The target is an Inovirus Gp2 family protein from Comamonadaceae.

Target sequence: MHPKIHTLRGPFGLGELVKKIETSATSLKKRTRTARKKIKAVTREHRRIAKVKGLYATALTLTYAKEADFCPKHVTRFINCLRAKLKRQGHALLYVWILERASALHYHLVLWVPRGFAISHADLAKWWPWGSTWTERCRKVSAWIHYISKPECKAHLPISARAYGYGGLDELGKDAAHKAMLPHWLKAMVDKSAKVRRVTKVGWVDMNTGEVYESPWVWTPCGPRLKPLVAATGGTDGA

Starting minibinder: MKKYDLSEFDGLENFGLPKFVAASGKLWRRGQKFLASDYFSEEEKDILREKMEVLKEQAMDAGELMT

Backbone model:
């Protein structure tokens, strides 16, 4: 209770303003991850690999009967069981999963598996004992990925939850997925295999060479703005 | 001026990147109006300045990620 502070100006004090600022900071980290952009790039690379290796897409849904049973390790356990089964058949596991809260909390997975591969009902029940499972052929992979990868604010998911996961990329696929997440202005400036990361207050830094790419984003009194090069410097004269 | 009304920032945690970037500028300007006034003590203004720098850094990062 703050009975004396700022009574002259109404109910809002410093604490209210700071709380809004701090709420935005927490939510910003969750909102800067976009499952759609990453998962589409990963799926494109999975399709390239699957075409060479003769793999087929299967959609799988893992549903919690009780949301209170949620544990972020459950999907990892399921993936590990699946990976082990495929490894015994001489295959790596290519997968994507997306966590969604709708009428129930559930995972949507896309798996790339050999022809004839099936997970028995007994194995599904053993690997996912926390609710129901559903498996089906994924005939329109791009459409399904577009549907399940809708941007989700992590504020709608359990606090400890990751919004998506993936695995099974080769080195070319890892490079392609990394480059797909770079801003468009930066993609034109770097090699396909470049490892460039955003470093706060510095810029975009090549982690192998230390080269710094200066962002065209600038801070203004109205917030961040993307500024084009100013023609007032006579851009043609700088040649 | 409605510097005491923060309702336009309700649900800020759920904004997408473009909406967050726009809102961060408005929230920054709101903080600047408080700093320019006598509403807060100097100690309170020091705290607000610190938090506004964090907001600026996070908004710039959000702009970068919008591509």

All structures and binding outcomes here are computed predictions, and none has been measured.

## Mutant 1

The binder changes phenylalanine 9 to glutamine and glutamine 58 to valine, residues that touch target Lys20 and Ala25, respectively. With both mutations, it is predicted to hold the target less firmly than the starting design, which remains the reference. Val58 reaches target Leu28 and Lys29, but the binder shifts and Gln9 leaves Lys20. Lost contacts at binder Tyr4 and Leu6 may outweigh the new packing.

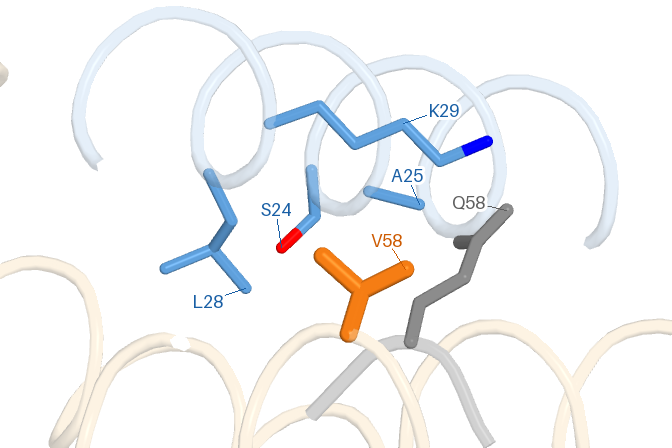
Glutamine 58 (gray) to valine (orange), with target Ser24, Ala25, Leu28 and Lys29 in blue. The close-ups each come from a single predicted structure, whose polar contacts are dashed; the description keeps to bonds found in a majority of the models.

## Mutant 2

The mutations are phenylalanine 34 to leucine, against target Leu17, and lysine 51 to arginine, where the lysine touches target Val18 and Ile21 and pairs with Glu22. The predicted effect is affinity-reducing. Arg51 keeps those contacts while Leu34 trades Leu17 for target Phe12, so the missing ring is the likelier cause.

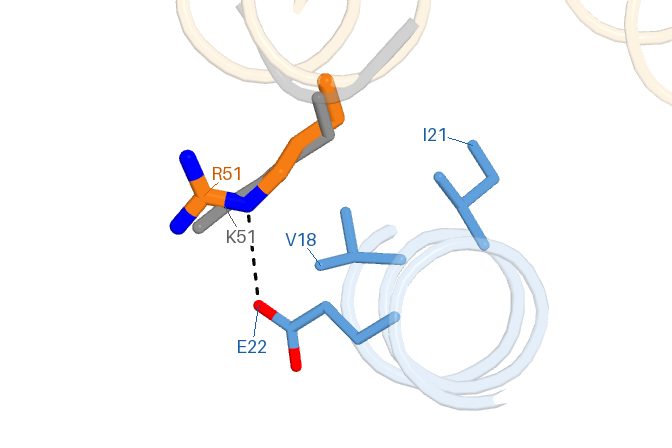
Lysine 51 to arginine, beside target Val18, Ile21 and Glu22.

## Mutant 3

This mutant combines leucine 12 to asparagine, arginine 29 to phenylalanine and leucine 55 to valine. The original residues meet target Ser24, Pro221 and Ile21, respectively. Its modelled binding falls far below the reference. It cannot be placed reliably, though losing both leucines plausibly weakens packing along the target helix.

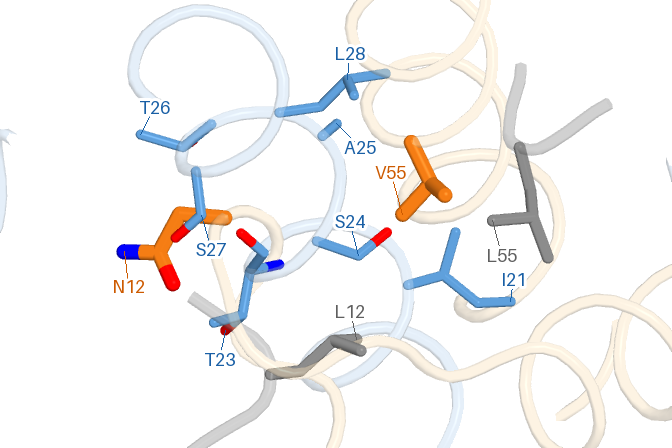
Leucine 12 to asparagine and leucine 55 to valine, overlaid on the reference pose near target Ile21 and Ser24.

## Mutant 4

Glutamate 13 to arginine and phenylalanine 34 to serine alter contacts with target Thr23 and Leu17, while lysine 51 to valine replaces the partner of target Glu22. The mutant loses predicted affinity. Its placement is uncertain, so reduced hydrophobic cover over Leu17 is only a possible explanation.

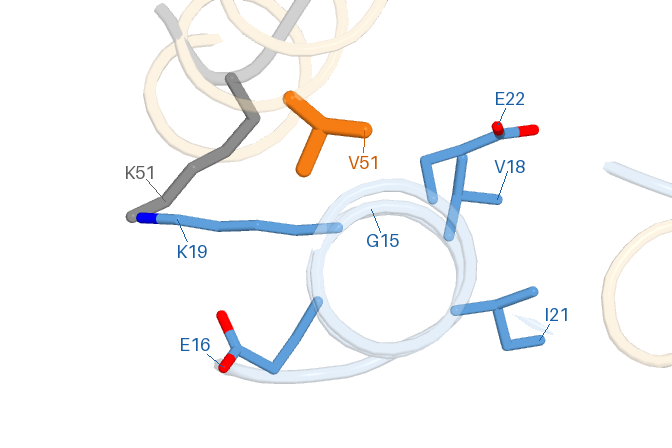
Lysine 51 to valine, near target Val18, Ile21 and Glu22.

## Mutant 5

Arginine 29 to lysine changes a first-helix contact with target Pro221, and aspartate 61 to histidine changes a second-helix salt bridge to target Arg198. With these, the binder is predicted to hold the target far more firmly, and both mutations enter the reference.

Lys29 touches target Cys222, and His61 lies against target Leu28 and Arg198. Hydrogen bonds appear from binder Phe9, Glu57 and Glu64 to target Lys20, Lys201 and Trp185, respectively. A polar ring may suit this partly hydrophobic, partly charged site, but neither mutation is tested alone.

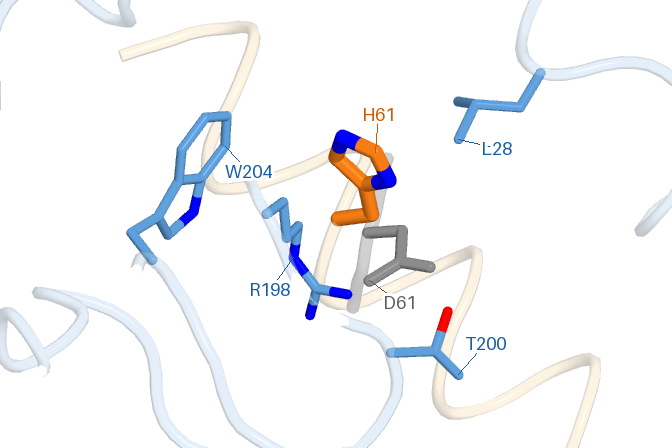
Aspartate 61 to histidine, among target Leu28, Arg198, Thr200 and Trp204.

## Mutant 6

The mutations are leucine 12 to serine and alanine 59 to valine. The leucine touches target Ser24 and makes a backbone hydrogen bond to Arg31, while the alanine meets target Pro224. The pair is computed to be strongly affinity-reducing. Ser12 has no lasting contact, Val59 adds target Trp219, and the binder moves. Serine may be too small to anchor the loop, or valine may crowd its site.

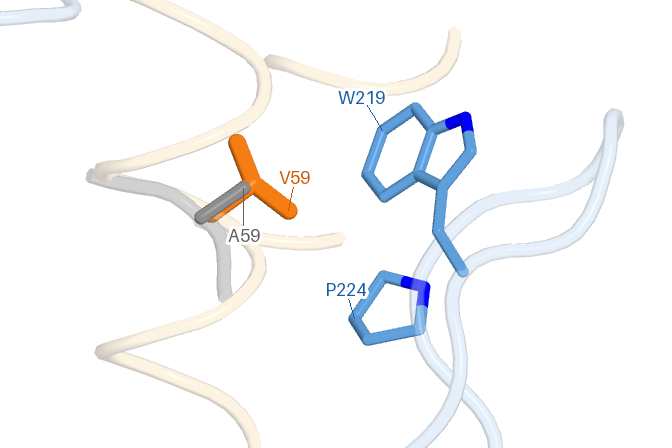
Alanine 59 to valine, beside target Trp219 and Pro224.

## Mutant 7

Glutamate 57 to aspartate and glutamate 64 to serine change two acids paired with target Arg198. Glu57 also hydrogen-bonds to target Lys201, and Glu64 to target Trp185, Trp204 and Ser215. Predicted binding underperforms the reference by a wide margin. No dependable structure emerges, but serine probably lacks the reach and charge to sustain the network at position 64.

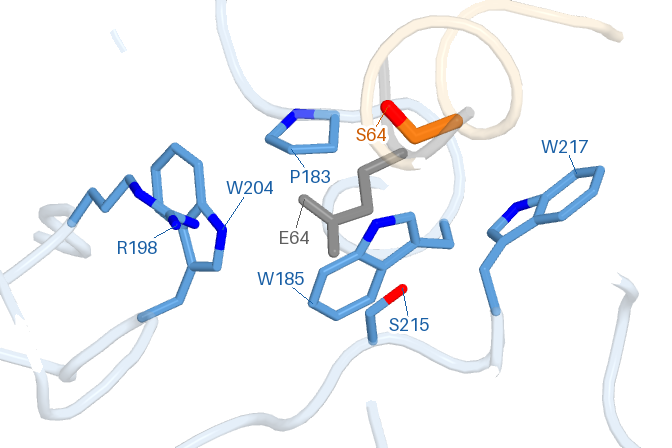
Glutamate 64 to serine, among target Trp185, Arg198, Trp204 and Ser215.

## Mutant 8

Phenylalanine 15 to leucine changes a loop residue whose backbone bonds to target Arg31, and histidine 61 to arginine replaces the ring against target Leu28 and Arg198. The mutant loses much of its predicted affinity. Its position is unresolved, although repulsion between binder Arg61 and target Arg198 is plausible.

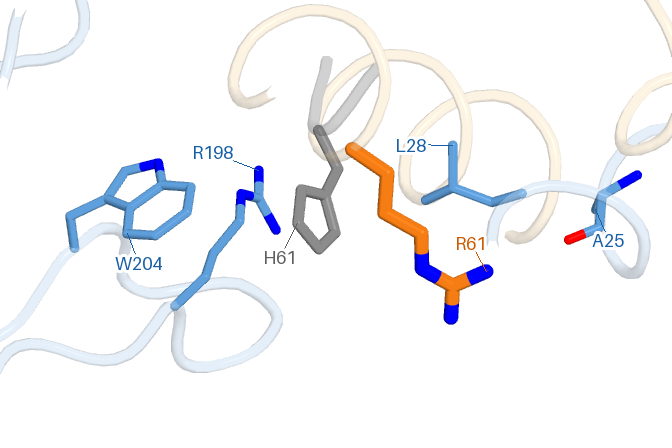
Histidine 61 to arginine, overlaid on the reference pose near target Leu28, Arg198 and Trp204.

## Mutant 9

Leucine 17 to proline, beside target Arg31, accompanies histidine 61 to phenylalanine, beside target Leu28 and Arg198. The binder is expected to hold the target less firmly. It shifts, Pro17 makes no stable contact, and Phe61 exchanges Leu28 for target Trp204. Proline may disturb the first helix, and phenylalanine lacks histidine's polarity.

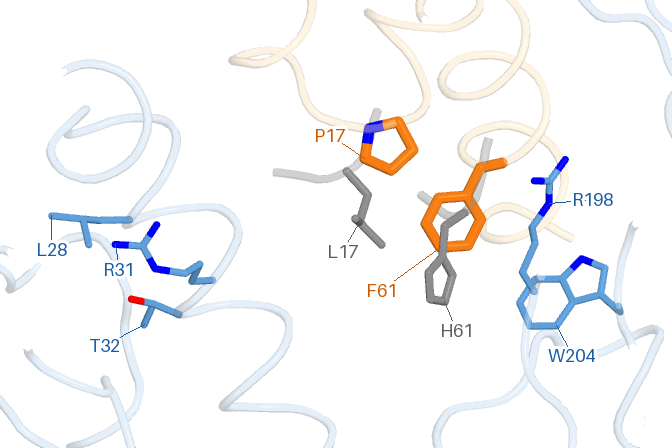
Histidine 61 to phenylalanine and leucine 17 to proline, with target Leu28, Arg31, Arg198 and Trp204.

## Mutant 10

This mutant carries phenylalanine 9 to histidine, lysine 29 to methionine and lysine 51 to phenylalanine. The old residues' target partners include Lys20, Cys222 and Glu22, respectively. The set is predicted to be roughly affinity-neutral and is not carried forward. His9 and Met29 make little contact, while Phe51 meets target Ile5 and Val18. The Glu22 salt bridge thus seems replaceable, perhaps because the repositioned binder gains hydrogen bonds from Gln58 to target Lys30.

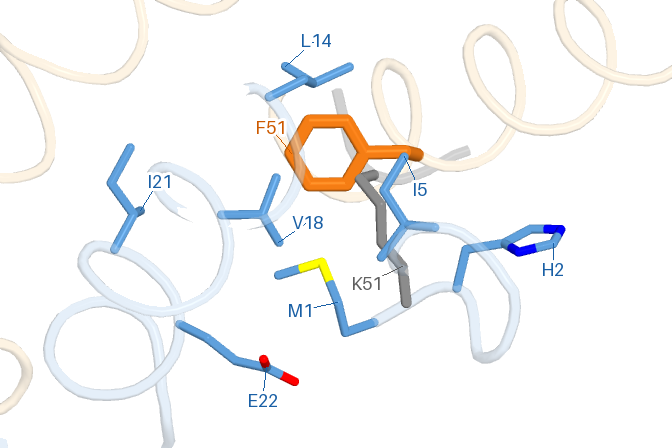
Lysine 51 to phenylalanine, near target Ile5, Val18 and Glu22.

## Mutant 11

The first helix takes phenylalanine 20 to tryptophan, glycine 25 to tyrosine and tryptophan 28 to valine. Phe20 touches target Ser24 and Arg31, Gly25 grazes the target loop around Cys222, and Trp28 rests on target Trp219. Modelled binding greatly underperforms the reference. Trp20 reaches target Leu28 and Thr32, and both Tyr25 and Val28 meet Trp219. The redistributed bulk may explain why the binder shifts and its Leu6 and Phe9 lose contacts.

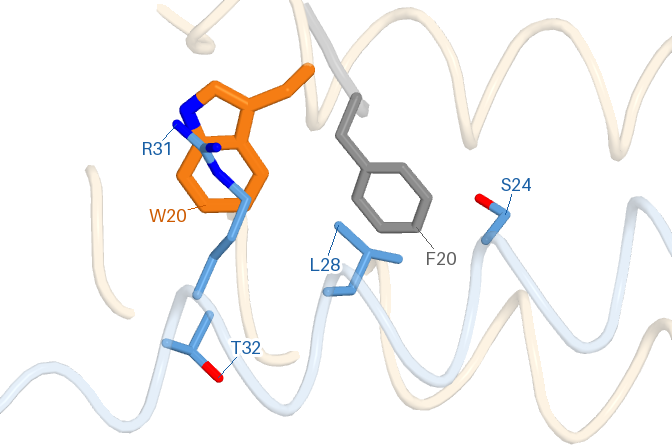
Phenylalanine 20 to tryptophan, with target Ser24, Leu28, Arg31 and Thr32.

## Mutant 12

Phenylalanine 20 to leucine, against target Ser24 and Arg31, joins glutamate 57 to aspartate and glutamate 64 to aspartate, both at salt bridges to target Arg198. The mutant gains predicted affinity and becomes the reference.

Leu20 fits against target Ser27, Leu28 and Arg31. Asp57 keeps its salt bridge and adds a backbone hydrogen bond to Arg198. Asp64 gives up its bridge but still bonds to target Trp185, Trp204 and Ser215. Smaller side chains may let the helices settle closer. Since Asp57 is tolerated here, Ser64 is the likelier problem in mutant 7.

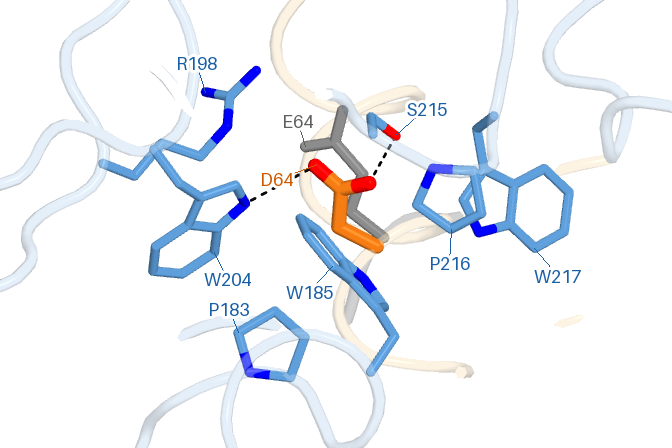
Glutamate 64 to aspartate, among target Trp185, Arg198, Trp204 and Ser215.

## Mutant 13

The mutations are glycine 25 to phenylalanine, glutamine 58 to glutamate and histidine 61 to leucine. Gly25 skims the target's Cys222 loop, Gln58 touches target Ala25, Leu28 and Lys29, and His61 now meets target Thr32, Arg198 and Trp204. The binder is predicted to grip less firmly. Phe25 reaches target Trp219 and Glu58 pairs with target Arg33, but Leu61 loses Thr32. Lost packing on target Pro221 and Pro224 may outweigh the additions.

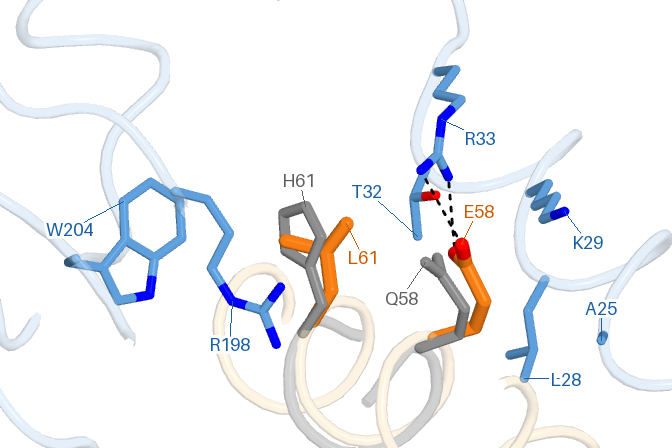
Glutamine 58 to glutamate and histidine 61 to leucine, near target Lys29, Arg33, Arg198 and Trp204.

## Mutant 14

Leucine 27 to phenylalanine, against target Lys20 and Ile21, comes with aspartate 57 to glycine and histidine 61 to isoleucine, both against target Arg198. The computed effect is sharply affinity-reducing. The binder moves, Phe27 and Gly57 disengage, and Ile61 retains only Arg198. Glycine removes a salt bridge and may loosen the helix, though any of the three could contribute.

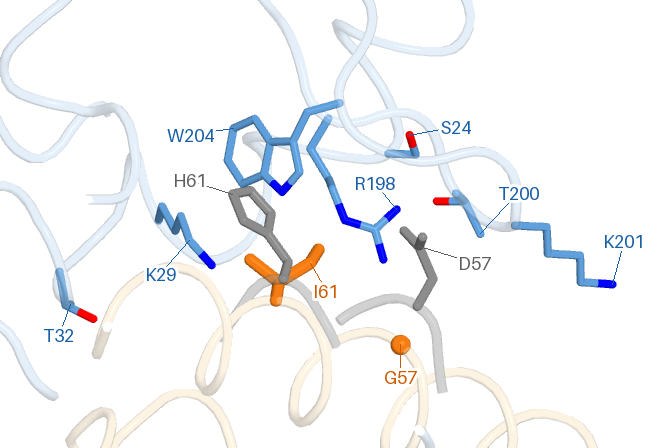
Histidine 61 to isoleucine and aspartate 57 to glycine, near target Arg198, Thr200, Lys201 and Trp204.

## Mutant 15

This mutant combines leucine 6 to phenylalanine, leucine 27 to lysine and isoleucine 47 to leucine. Leu6 touches target Glu16 and Leu17, Leu27 meets target Lys20 and Ile21, and Ile47 contacts target Leu8. Predicted binding trails far behind the reference. No reliable arrangement is found, but a positive charge beside Lys20 and hydrophobic Ile21 is a reasonable suspect.

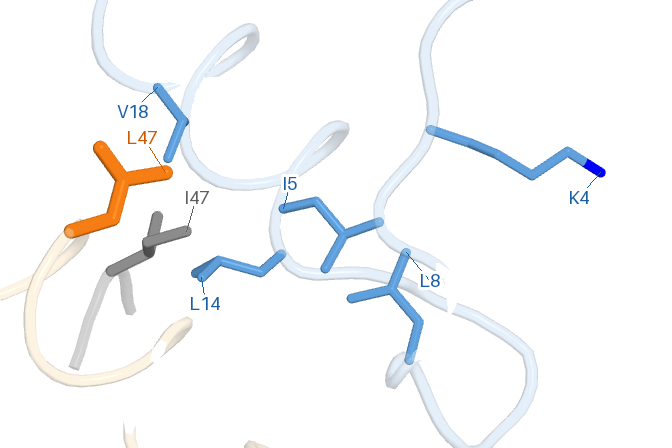
Isoleucine 47 to leucine, near target Ile5, Leu8 and Leu14.

## Mutant 16

Leucine 20 to lysine alters packing with target Ser27, Leu28 and Arg31, and histidine 61 to leucine alters contacts with target Thr32, Arg198 and Trp204. The mutant is expected to lose affinity. In the shifted complex, Lys20 lies near target Arg33 and Leu61 again lacks Thr32. Charge repulsion and lost packing may both matter.

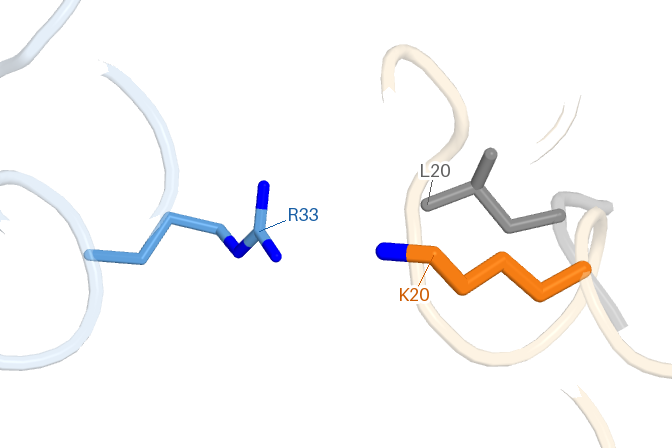
Leucine 20 to lysine near target Arg33, with the reference binder overlaid on the new pose.

## Mutant 17

Leucine 20 to phenylalanine restores the starting residue beside target Leu28, while aspartate 57 to asparagine neutralizes a partner of target Arg198. With both, the modelled hold on the target is less firm. Phe20 touches only target Ser24, and Asn57 merely brushes target Arg198, Thr200 and Lys201. Asparagine is similar in size to aspartate, which suggests that charge matters, although position 20 may share the cost.

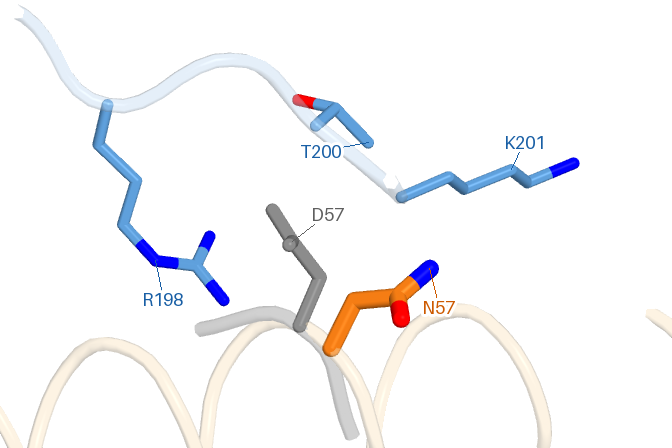
Aspartate 57 to asparagine, beside target Arg198, Thr200 and Lys201.

## Mutant 18

Leucine 12 to phenylalanine changes a loop contact with target Lys20 and Ser24, and glycine 63 to leucine adds a side chain where the backbone bonds to target Trp217. The pair is predicted to be affinity-enhancing and is kept. Phe12 spreads over target Ser24, Ser27 and Leu28, with a backbone hydrogen bond to Arg31. Leu63 preserves the Trp217 bond and nestles against that ring and target Pro224. Both probably bury more surface, and leucine may also steady the helix.

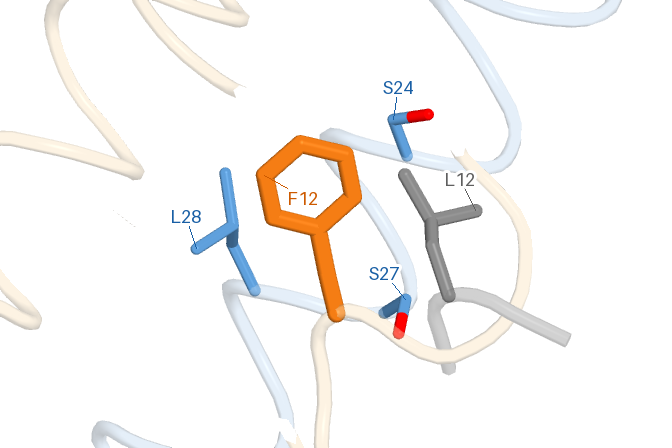
Leucine 12 to phenylalanine beside target Ser24, Ser27 and Leu28, with the previous binder overlaid on the new pose.

## The resulting design

Mutant 18 ranks highest, with predicted binding far better than the start: MKKYDLSEFDGFENFGLPKLVAASGKLWKRGQKFLASDYFSEEEKDILREKMEVLKDQAMHALDLMT

It differs from the starting binder at Phe12, Leu20, Lys29, Asp57, His61, Leu63 and Asp64, and its interface is modelled with confidence.

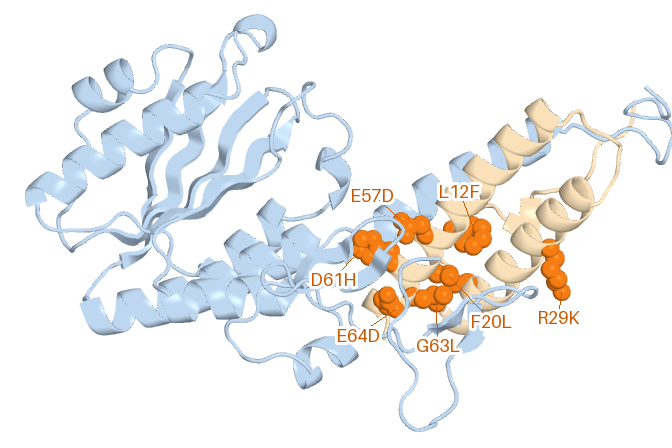
The whole complex, with the target pale blue, the binder pale orange and side chains that differ from the start as orange spheres.

## What the predictions favor

Every mutant carries several changes, so preferences at single positions are inferences. Along the target helix from Leu17 to Arg31, the predictions favor hydrophobic binder residues: phenylalanine at 12 and 34, and leucine at 20, 27 and 55. Binder Trp28, Ala59, Met60 and Leu63 cover a second hydrophobic patch at target Trp217, Trp219 and Pro224.

Around target Arg198 and Trp204, they favor polar residues: an acid at binder position 57 for the salt bridge, histidine at 61, and an acid at 64 to hydrogen-bond with target Trp204 and Ser215.

They disfavor mutants with small polar residues at binder position 12, positive charge at 20, 27 or 61, aromatic bulk at 25, purely hydrophobic residues at 61, or no acid at 57 or 64. Added local contacts often come with losses elsewhere, so each mutation is best judged across the whole interface.